# Substitutions in a minibinder against a TfoX N-terminal domain

The binder covers a mixed surface of the TfoX N-terminal domain-containing protein from Roseivirga: a patch of strands bearing methionine and tyrosine, bordered by loops rich in lysine and arginine. All structures are predicted, and every effect described comes from a computed assessment of the interface, not from measurement.

Target sequence: MAATPPPEKNLKQFQYAVSLVPEMELKGKNMWYTSMNGNMYTYMGKEGVLGIRLGKEDYSAFRAKYKVGDLKSYGAVMREYVPLPQELFGDEPLLKKYMEMSHTYAKTLPPKPTKK

Starting binder, 64 residues: ENLWDKLSDKQKKRLIRAFRKNFPKNELEDFLETLDDDATEEIYEELLKDGKEMNGEDEDDDDD

Predicted starting complex, target first:
């Protein structure tokens, strides 16, 4: 099985979502993500589903509101991540708010230094 | 129990090397710590294969 990038449409949606928050920088190859201090907080793999990492209360509220399940990668559940439903990409203020929410949560995570 | 903690030191080193051009070690570790611990040897092998391909000659080409 070879590394597969996300479908082009979905990657463009991720690029768009990242552009709404000036502090974010999209990086990666085939597996695309944003990170802060060594912690990932948004992610898109070959499935083309944008996932965002949220704190416990926001995670639970999001899943209840949008009736979404788990974000998976390589068949495994990514803890703390919610998959963004397609409808959000048509609602820029709301999309921006959720991207900012994930970024704010990422600020609370303990740094992982690049060396050691 | 996450995937990172379940891997041997040798497996960790192999994944770090395979992803080195596209995933800094700290971010790879974070990604693998996020994955639930119901991972199998199949997940490790698939990750290693994908990492090597992403590290390959360049953006569009596979080494094979």
């Amino acid at each position: 099985m070879a590394a597969t990038p996300p479908p082009e449409k979905n990657l463009k949606q991720f690029q768009y979502a990242v552009s709404l928050v000036p502090e974010m920088e999209l990086k990666g190859k085939n597996m695309w993500y944003t990170s802060m201090n060594g912690n990932m907080y948004t992610y898109m793999g070959k499935e083309g589903v944008l996932g965002i990492r949220l704190g416990k209360e926001d995670y639970s509220a999001f899943r209840a509101k949008y009736k979404v399940g788990d974000l998976k990668s390589y068949g495994a559940v990514m803890r703390e991540y919610v998959p963004l439903p397609q409808e959000l990409f048509g609602d820029e203020p709301l999309l921006k708010k959720y991207m900012e929410m994930s970024h704010t949560y990422a600020k609370t995570l303990p740094p992982k230094p690049t060396k050691k | 129990e996450n995937l990172w903690d379940k891997l041997s030191d040798k497996q960790k080193k192999r994944l770090i090397r395979a992803f080195r051009k596209n995933f800094p070690k700290n971010e790879l570790e974070d990604f693998l710590e996020t994955l639930d611990d119901d991972a199998t040897e199949e997940i490790y092998e698939e990750l290693l294969k994908d990492g090597k391909e992403m590290n390959g000659e360049d953006e569009d080409d596979d080494d094979d």

The binder's second helix lies across the strands, while its first and third helices reach the surrounding loops. Each candidate is made from, and compared with, the incumbent, the best design so far. Substitutions always refer to the binder.

## 1. Candidate D30M/E33M

D30M/E33M ranks worse than the starting design. In helix 2, Asp30 forms salt bridges with target Arg53 and Lys112 and a hydrogen bond to the target's Met40 backbone, while Glu33 also pairs with Lys112. The uncharged methionines lose all these bonds, which probably explains the decline.

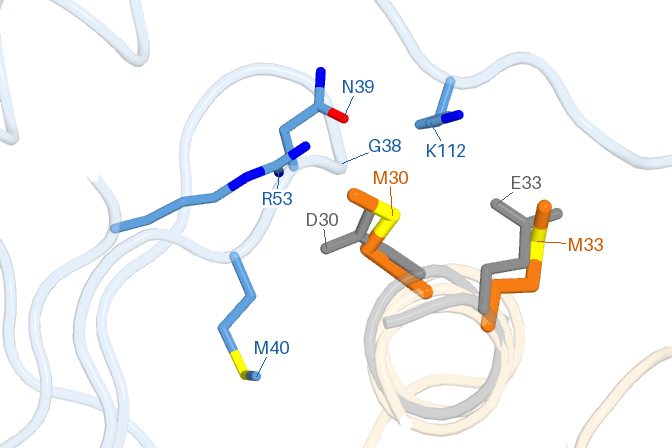
D30M/E33M near target Met40, Arg53 and Lys112, with old side chains in gray, new ones in orange and target residues in blue. Dashes in these pictures mark polar contacts in a single prediction; the text counts only contacts that most of the models share.

## 2. Candidate N26Q/D36E

With N26Q/D36E, computed binding is essentially unchanged, and the incumbent stays. Gln26, in helix 2, keeps the hydrogen bond to the target's Lys112 backbone and adds one to Pro113. In the following loop, Glu36 retains the backbone bond to target Val77 but loses the salt bridge to Arg79.

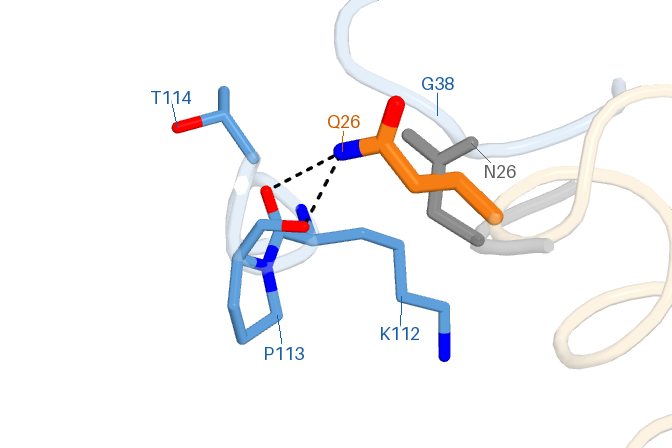
N26Q beside target Lys112, Pro113 and Thr114.

## 3. Candidate F31Y/L35E/D38Q

F31Y/L35E/D38Q ranks far worse. The variant cannot be placed reliably on the target, so its contacts are unknown. In the incumbent, Phe31 of helix 2 nestles among target Met31, Met40, Tyr43, Tyr74 and Met78, and loop residue Leu35 touches target Ala76 and Met78; nearby Asp38 makes no lasting contact. Adding a hydroxyl and a charge to this largely nonpolar region may be costly.

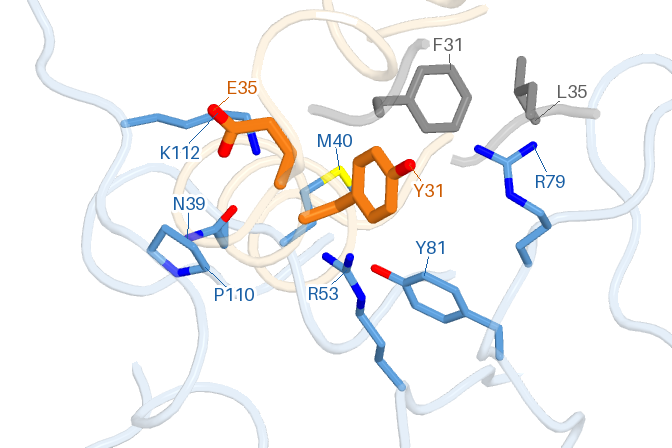
F31Y/L35E laid onto the earlier design's pose, with target Met40, Arg53, Arg79 and Tyr81.

## 4. Candidate D36G/I43S/K49R

D36G/I43S/K49R is predicted to bind better and becomes the incumbent. In helix 3, Ser43 hydrogen-bonds to the backbone of target Tyr74, which Ile43 only grazed, while Arg49 loses the lysine's contact with target Met1. Gly36 gives up the salt bridge to target Arg79 but keeps the backbone bond to Val77. The serine's bond and a more pliable loop could both contribute.

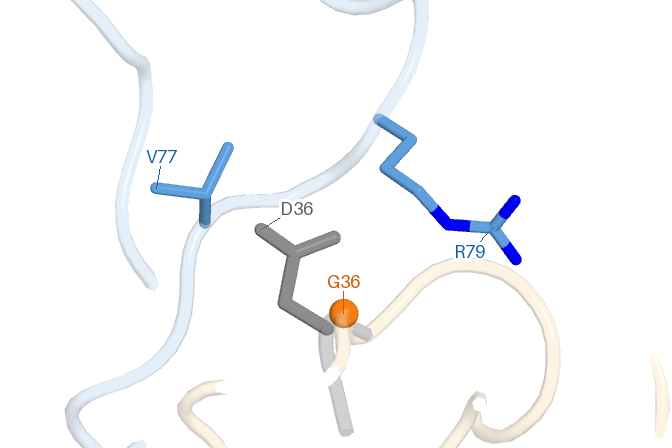
D36G beside target Val77 and Arg79.

## 5. Candidate N2S/R14K/T34S

N2S/R14K/T34S leaves the ranking about level and is not retained. N-terminal position 2 and position 14 in helix 1 have little or no target contact, before or after. In helix 2, Ser34 loses the threonine's packing against target Met78, Arg79 and Tyr81 but preserves the backbone-to-backbone bond with Arg79.

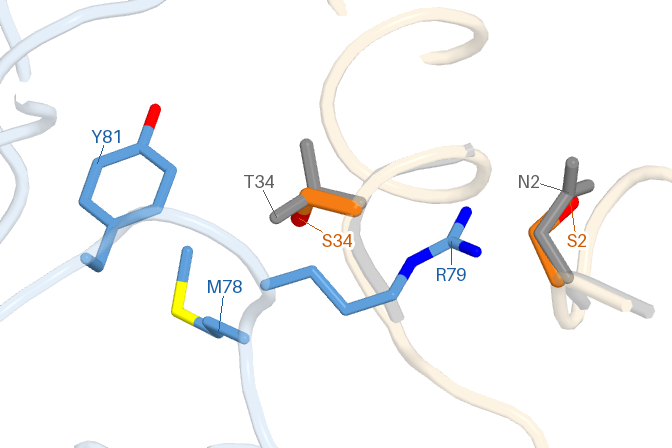
T34S and N2S, with target Met78, Arg79 and Tyr81.

## 6. Candidate F31Q/E53L

The modelled interaction gets much weaker with F31Q/E53L. Of the phenylalanine's partners on the target, Gln31 keeps only Met40, plausibly because a flexible amide fills a nonpolar pocket poorly. In helix 3, Leu53 still touches the target's N-terminus but loses the hydrogen bond to its Ala3 backbone.

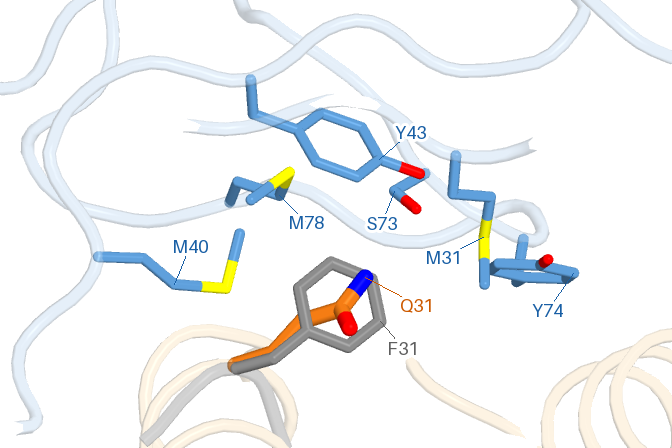
F31Q among target Met31, Met40, Tyr43, Tyr74 and Met78.

## 7. Candidate N2S/T34S

N2S/T34S ranks about the same as the incumbent, which remains in place. Ser2 scarcely reaches target Arg79, and Ser34 again holds that residue through the backbone alone. The threonine's extra packing appears dispensable.

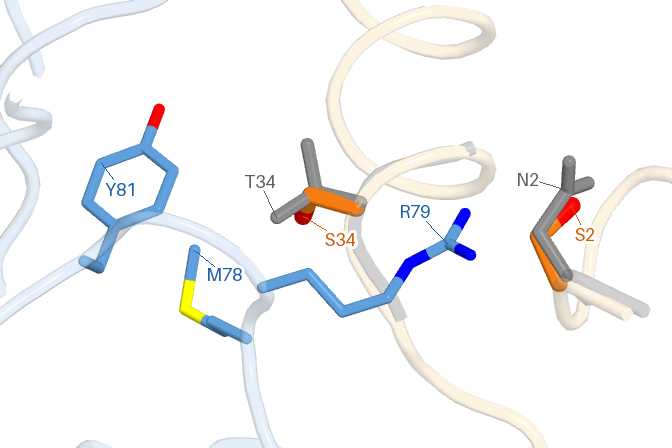
T34S and N2S, with target Met78, Arg79 and Tyr81.

## 8. Candidate N26Q/A39Y

Computed binding goes down sharply with N26Q/A39Y. Gln26 bonds to the backbone of target Lys112 and Pro113, and loop position 39 only brushes target Ala76 as either alanine or tyrosine. Elsewhere, helix 2 loses hydrogen bonds to target Tyr33 and Arg79. The tolerance of N26Q in candidate 2 casts suspicion on the bulky tyrosine, although its own contacts offer no explanation.

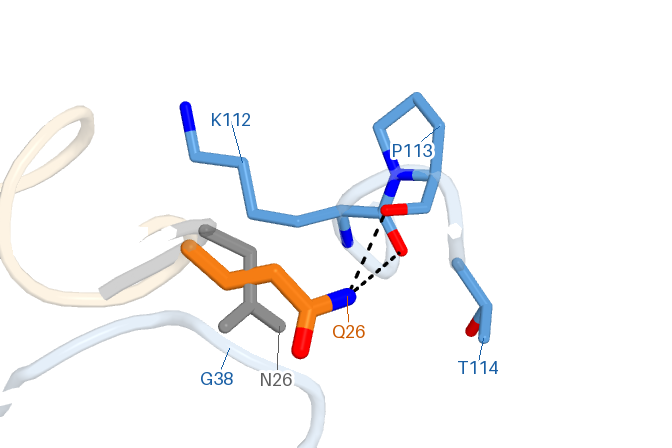
N26Q beside target Lys112, Pro113 and Thr114.

## 9. Candidate D30V/L35N/E53R

D30V/L35N/E53R is predicted to destabilize the complex greatly. Val30 merely touches target Lys112, without the aspartate's salt bridges or hydrogen bond. Asn35 trades contact with target Ser73 for a backbone bond to Arg79, and the binder's new Arg53 loses the bond to target Ala3. The missing charge at position 30 is a likely contributor.

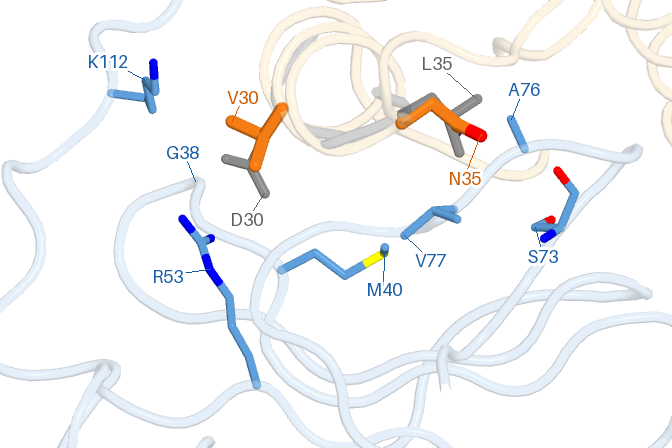
D30V/L35N near target Met40, Arg53, Ala76 and Lys112.

## 10. Candidate D30M/D38V/E53V

D30M/D38V/E53V is predicted to bind far worse. Met30 spreads over target Tyr33, Ser35 and Gly38 through Met40, but forms no salt bridges. Val38 loses the hydrogen bond that Asp38 makes to the target's Val77 backbone in the incumbent, and Val53 loses the bond to target Ala3. Wider packing apparently cannot replace these polar contacts.

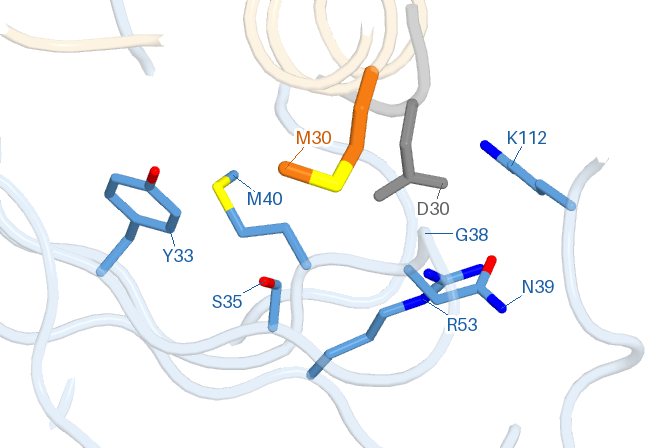
D30M near target Tyr33, Ser35, Met40, Arg53 and Lys112.

## 11. Candidate E27F/M54K

For E27F/M54K, the modelled interaction gets weaker. Glu27, in helix 2, pairs with target Lys27 and hydrogen-bonds to target Tyr33 and Ser35. Phenylalanine can do neither and instead leans on target Met31, Tyr33 and Met40. In helix 3, Lys54 keeps the methionine's packing but loses its backbone bond to target Lys29, a neighbor it may also repel.

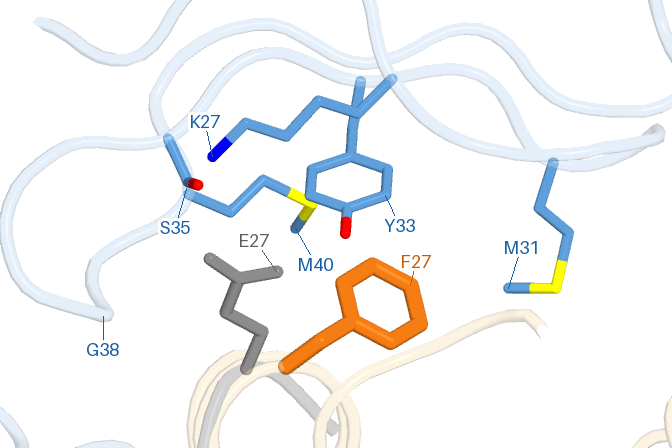
E27F near target Lys27, Met31, Tyr33 and Ser35.

## 12. Candidate F19H/E33D/S43V

F19H/E33D/S43V ranks below the incumbent. Asp33 preserves the glutamate's bonds to target Arg79 and Lys112. However, His19 in helix 1 largely loses the phenylalanine's contact with target Met31, and Val43 lacks the hydroxyl to bond with target Tyr74. These two losses are the likelier causes.

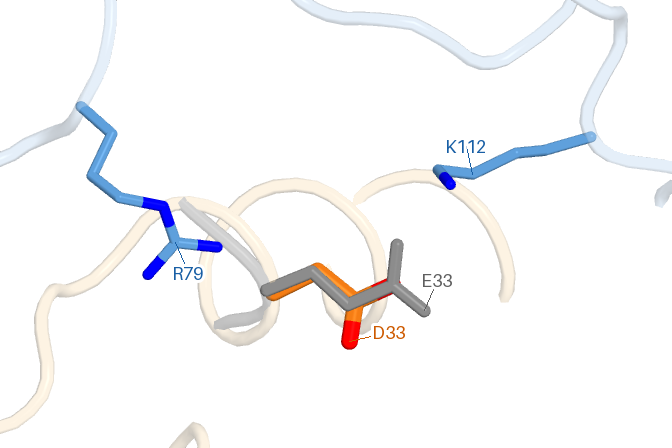
E33D beside target Arg79 and Lys112.

## 13. Candidate K21E/T34S

K21E/T34S is predicted to stabilize the complex and becomes the incumbent. In helix 1, Lys21 had no lasting target contact, whereas Glu21 forms a salt bridge with target Lys29. The binder's Asn22 also gains hydrogen bonds to the backbone of target Lys29 through Met31. Ser34 behaves as in the neutral candidates 5 and 7, which suggests a benefit from the charge reversal, though K21E is never tested alone.

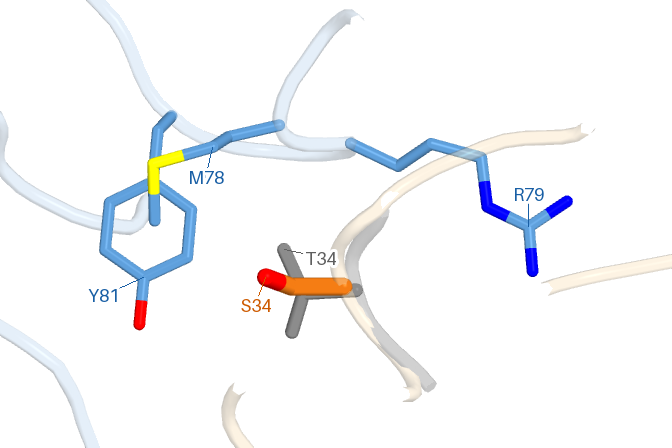
T34S beside target Met78, Arg79 and Tyr81.

## 14. Candidate E27D/E53A

Computed binding goes down with E27D/E53A. Asp27 keeps the charge and the hydrogen bond to target Tyr33, but seems too short to reach target Lys27 and Ser35. The binder's Asp30 also loses its salt bridge to target Arg53, and Ala53 retains only glancing contact with the target's N-terminus.

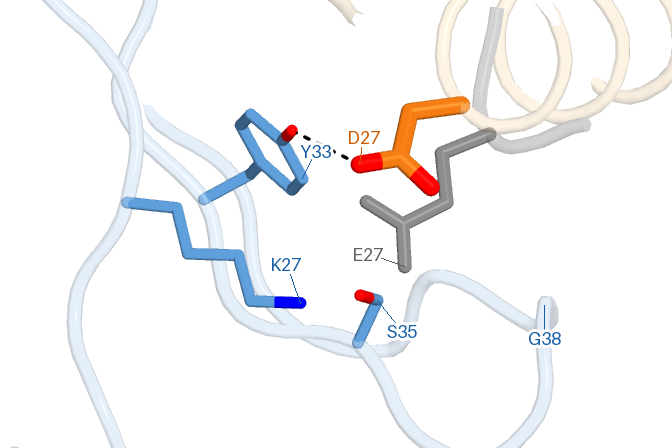
E27D near target Lys27, Tyr33 and Ser35.

## 15. Candidate K25E/E27D/E29K

K25E/E27D/E29K is predicted to bind worse. Positions 25 and 29 of helix 2 make little or no target contact with either charge. Asp27 again misses target Lys27 and Ser35, and the bridge from Asp30 to target Arg53 again disappears. The recurrence implicates the shortened side chain at position 27.

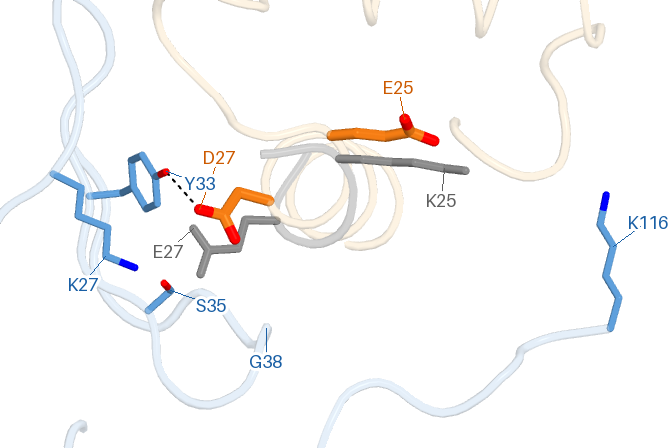
E27D and K25E, with target Lys27, Tyr33, Ser35 and Lys116.

## 16. Candidate N26T/D30Y/D38M

N26T/D30Y/D38M ranks far worse. Thr26 loses the hydrogen bond to the target's Lys112 backbone, and Tyr30 rests against target Gly38 and Lys112 with none of the aspartate's polar bonds. Met38 exchanges its hold on target Ala76 and Val77 for contact with Lys72. Any of these losses could contribute.

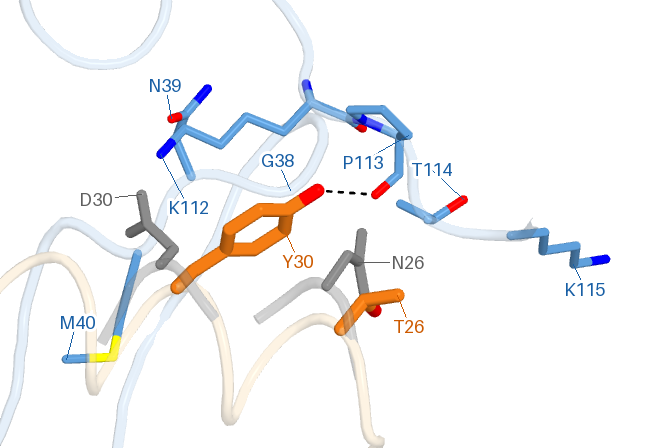
D30Y/N26T near target Gly38, Met40, Lys112 and Pro113.

## What the predictions favor for this target

The best design is candidate 13, which carries K21E/T34S/D36G/I43S/K49R. It ranks far better than the start and has a confidently predicted interface.

Final binder: ENLWDKLSDKQKKRLIRAFRENFPKNELEDFLESLGDDATEESYEELLRDGKEMNGEDEDDDDD

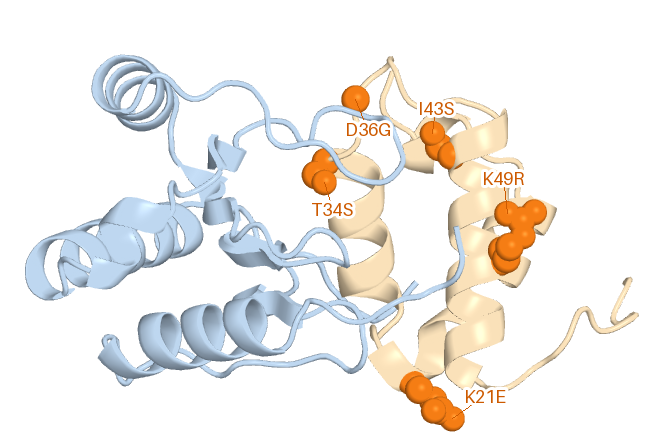
The final complex, with the target in pale blue, the binder in pale orange and side chains that differ from the start as orange spheres.

Because substitutions always came in groups, preferences at single positions are inferences. The predictions favor a nonpolar center ringed by acids. Binder Phe31 fills the target's methionine and tyrosine pocket, with Phe19 and Leu35 providing nonpolar contact nearby. Binder Asp30 pairs with target Arg53 and Lys112, Glu27 has the length to reach target Lys27 and Ser35, and Glu21 complements target Lys29.

Hydrogen bonds to the target's backbone secure the edges, through an amide at binder position 26, Asp38, Ser43 and Glu53. Positions 34 and 36 bond through their own backbones and accept small residues.

The predictions disfavor polar replacements at binder positions 19, 31 and 35, hydrophobic residues in place of the interface acids, a shorter acid at 27 and, more tentatively, bulk at 39.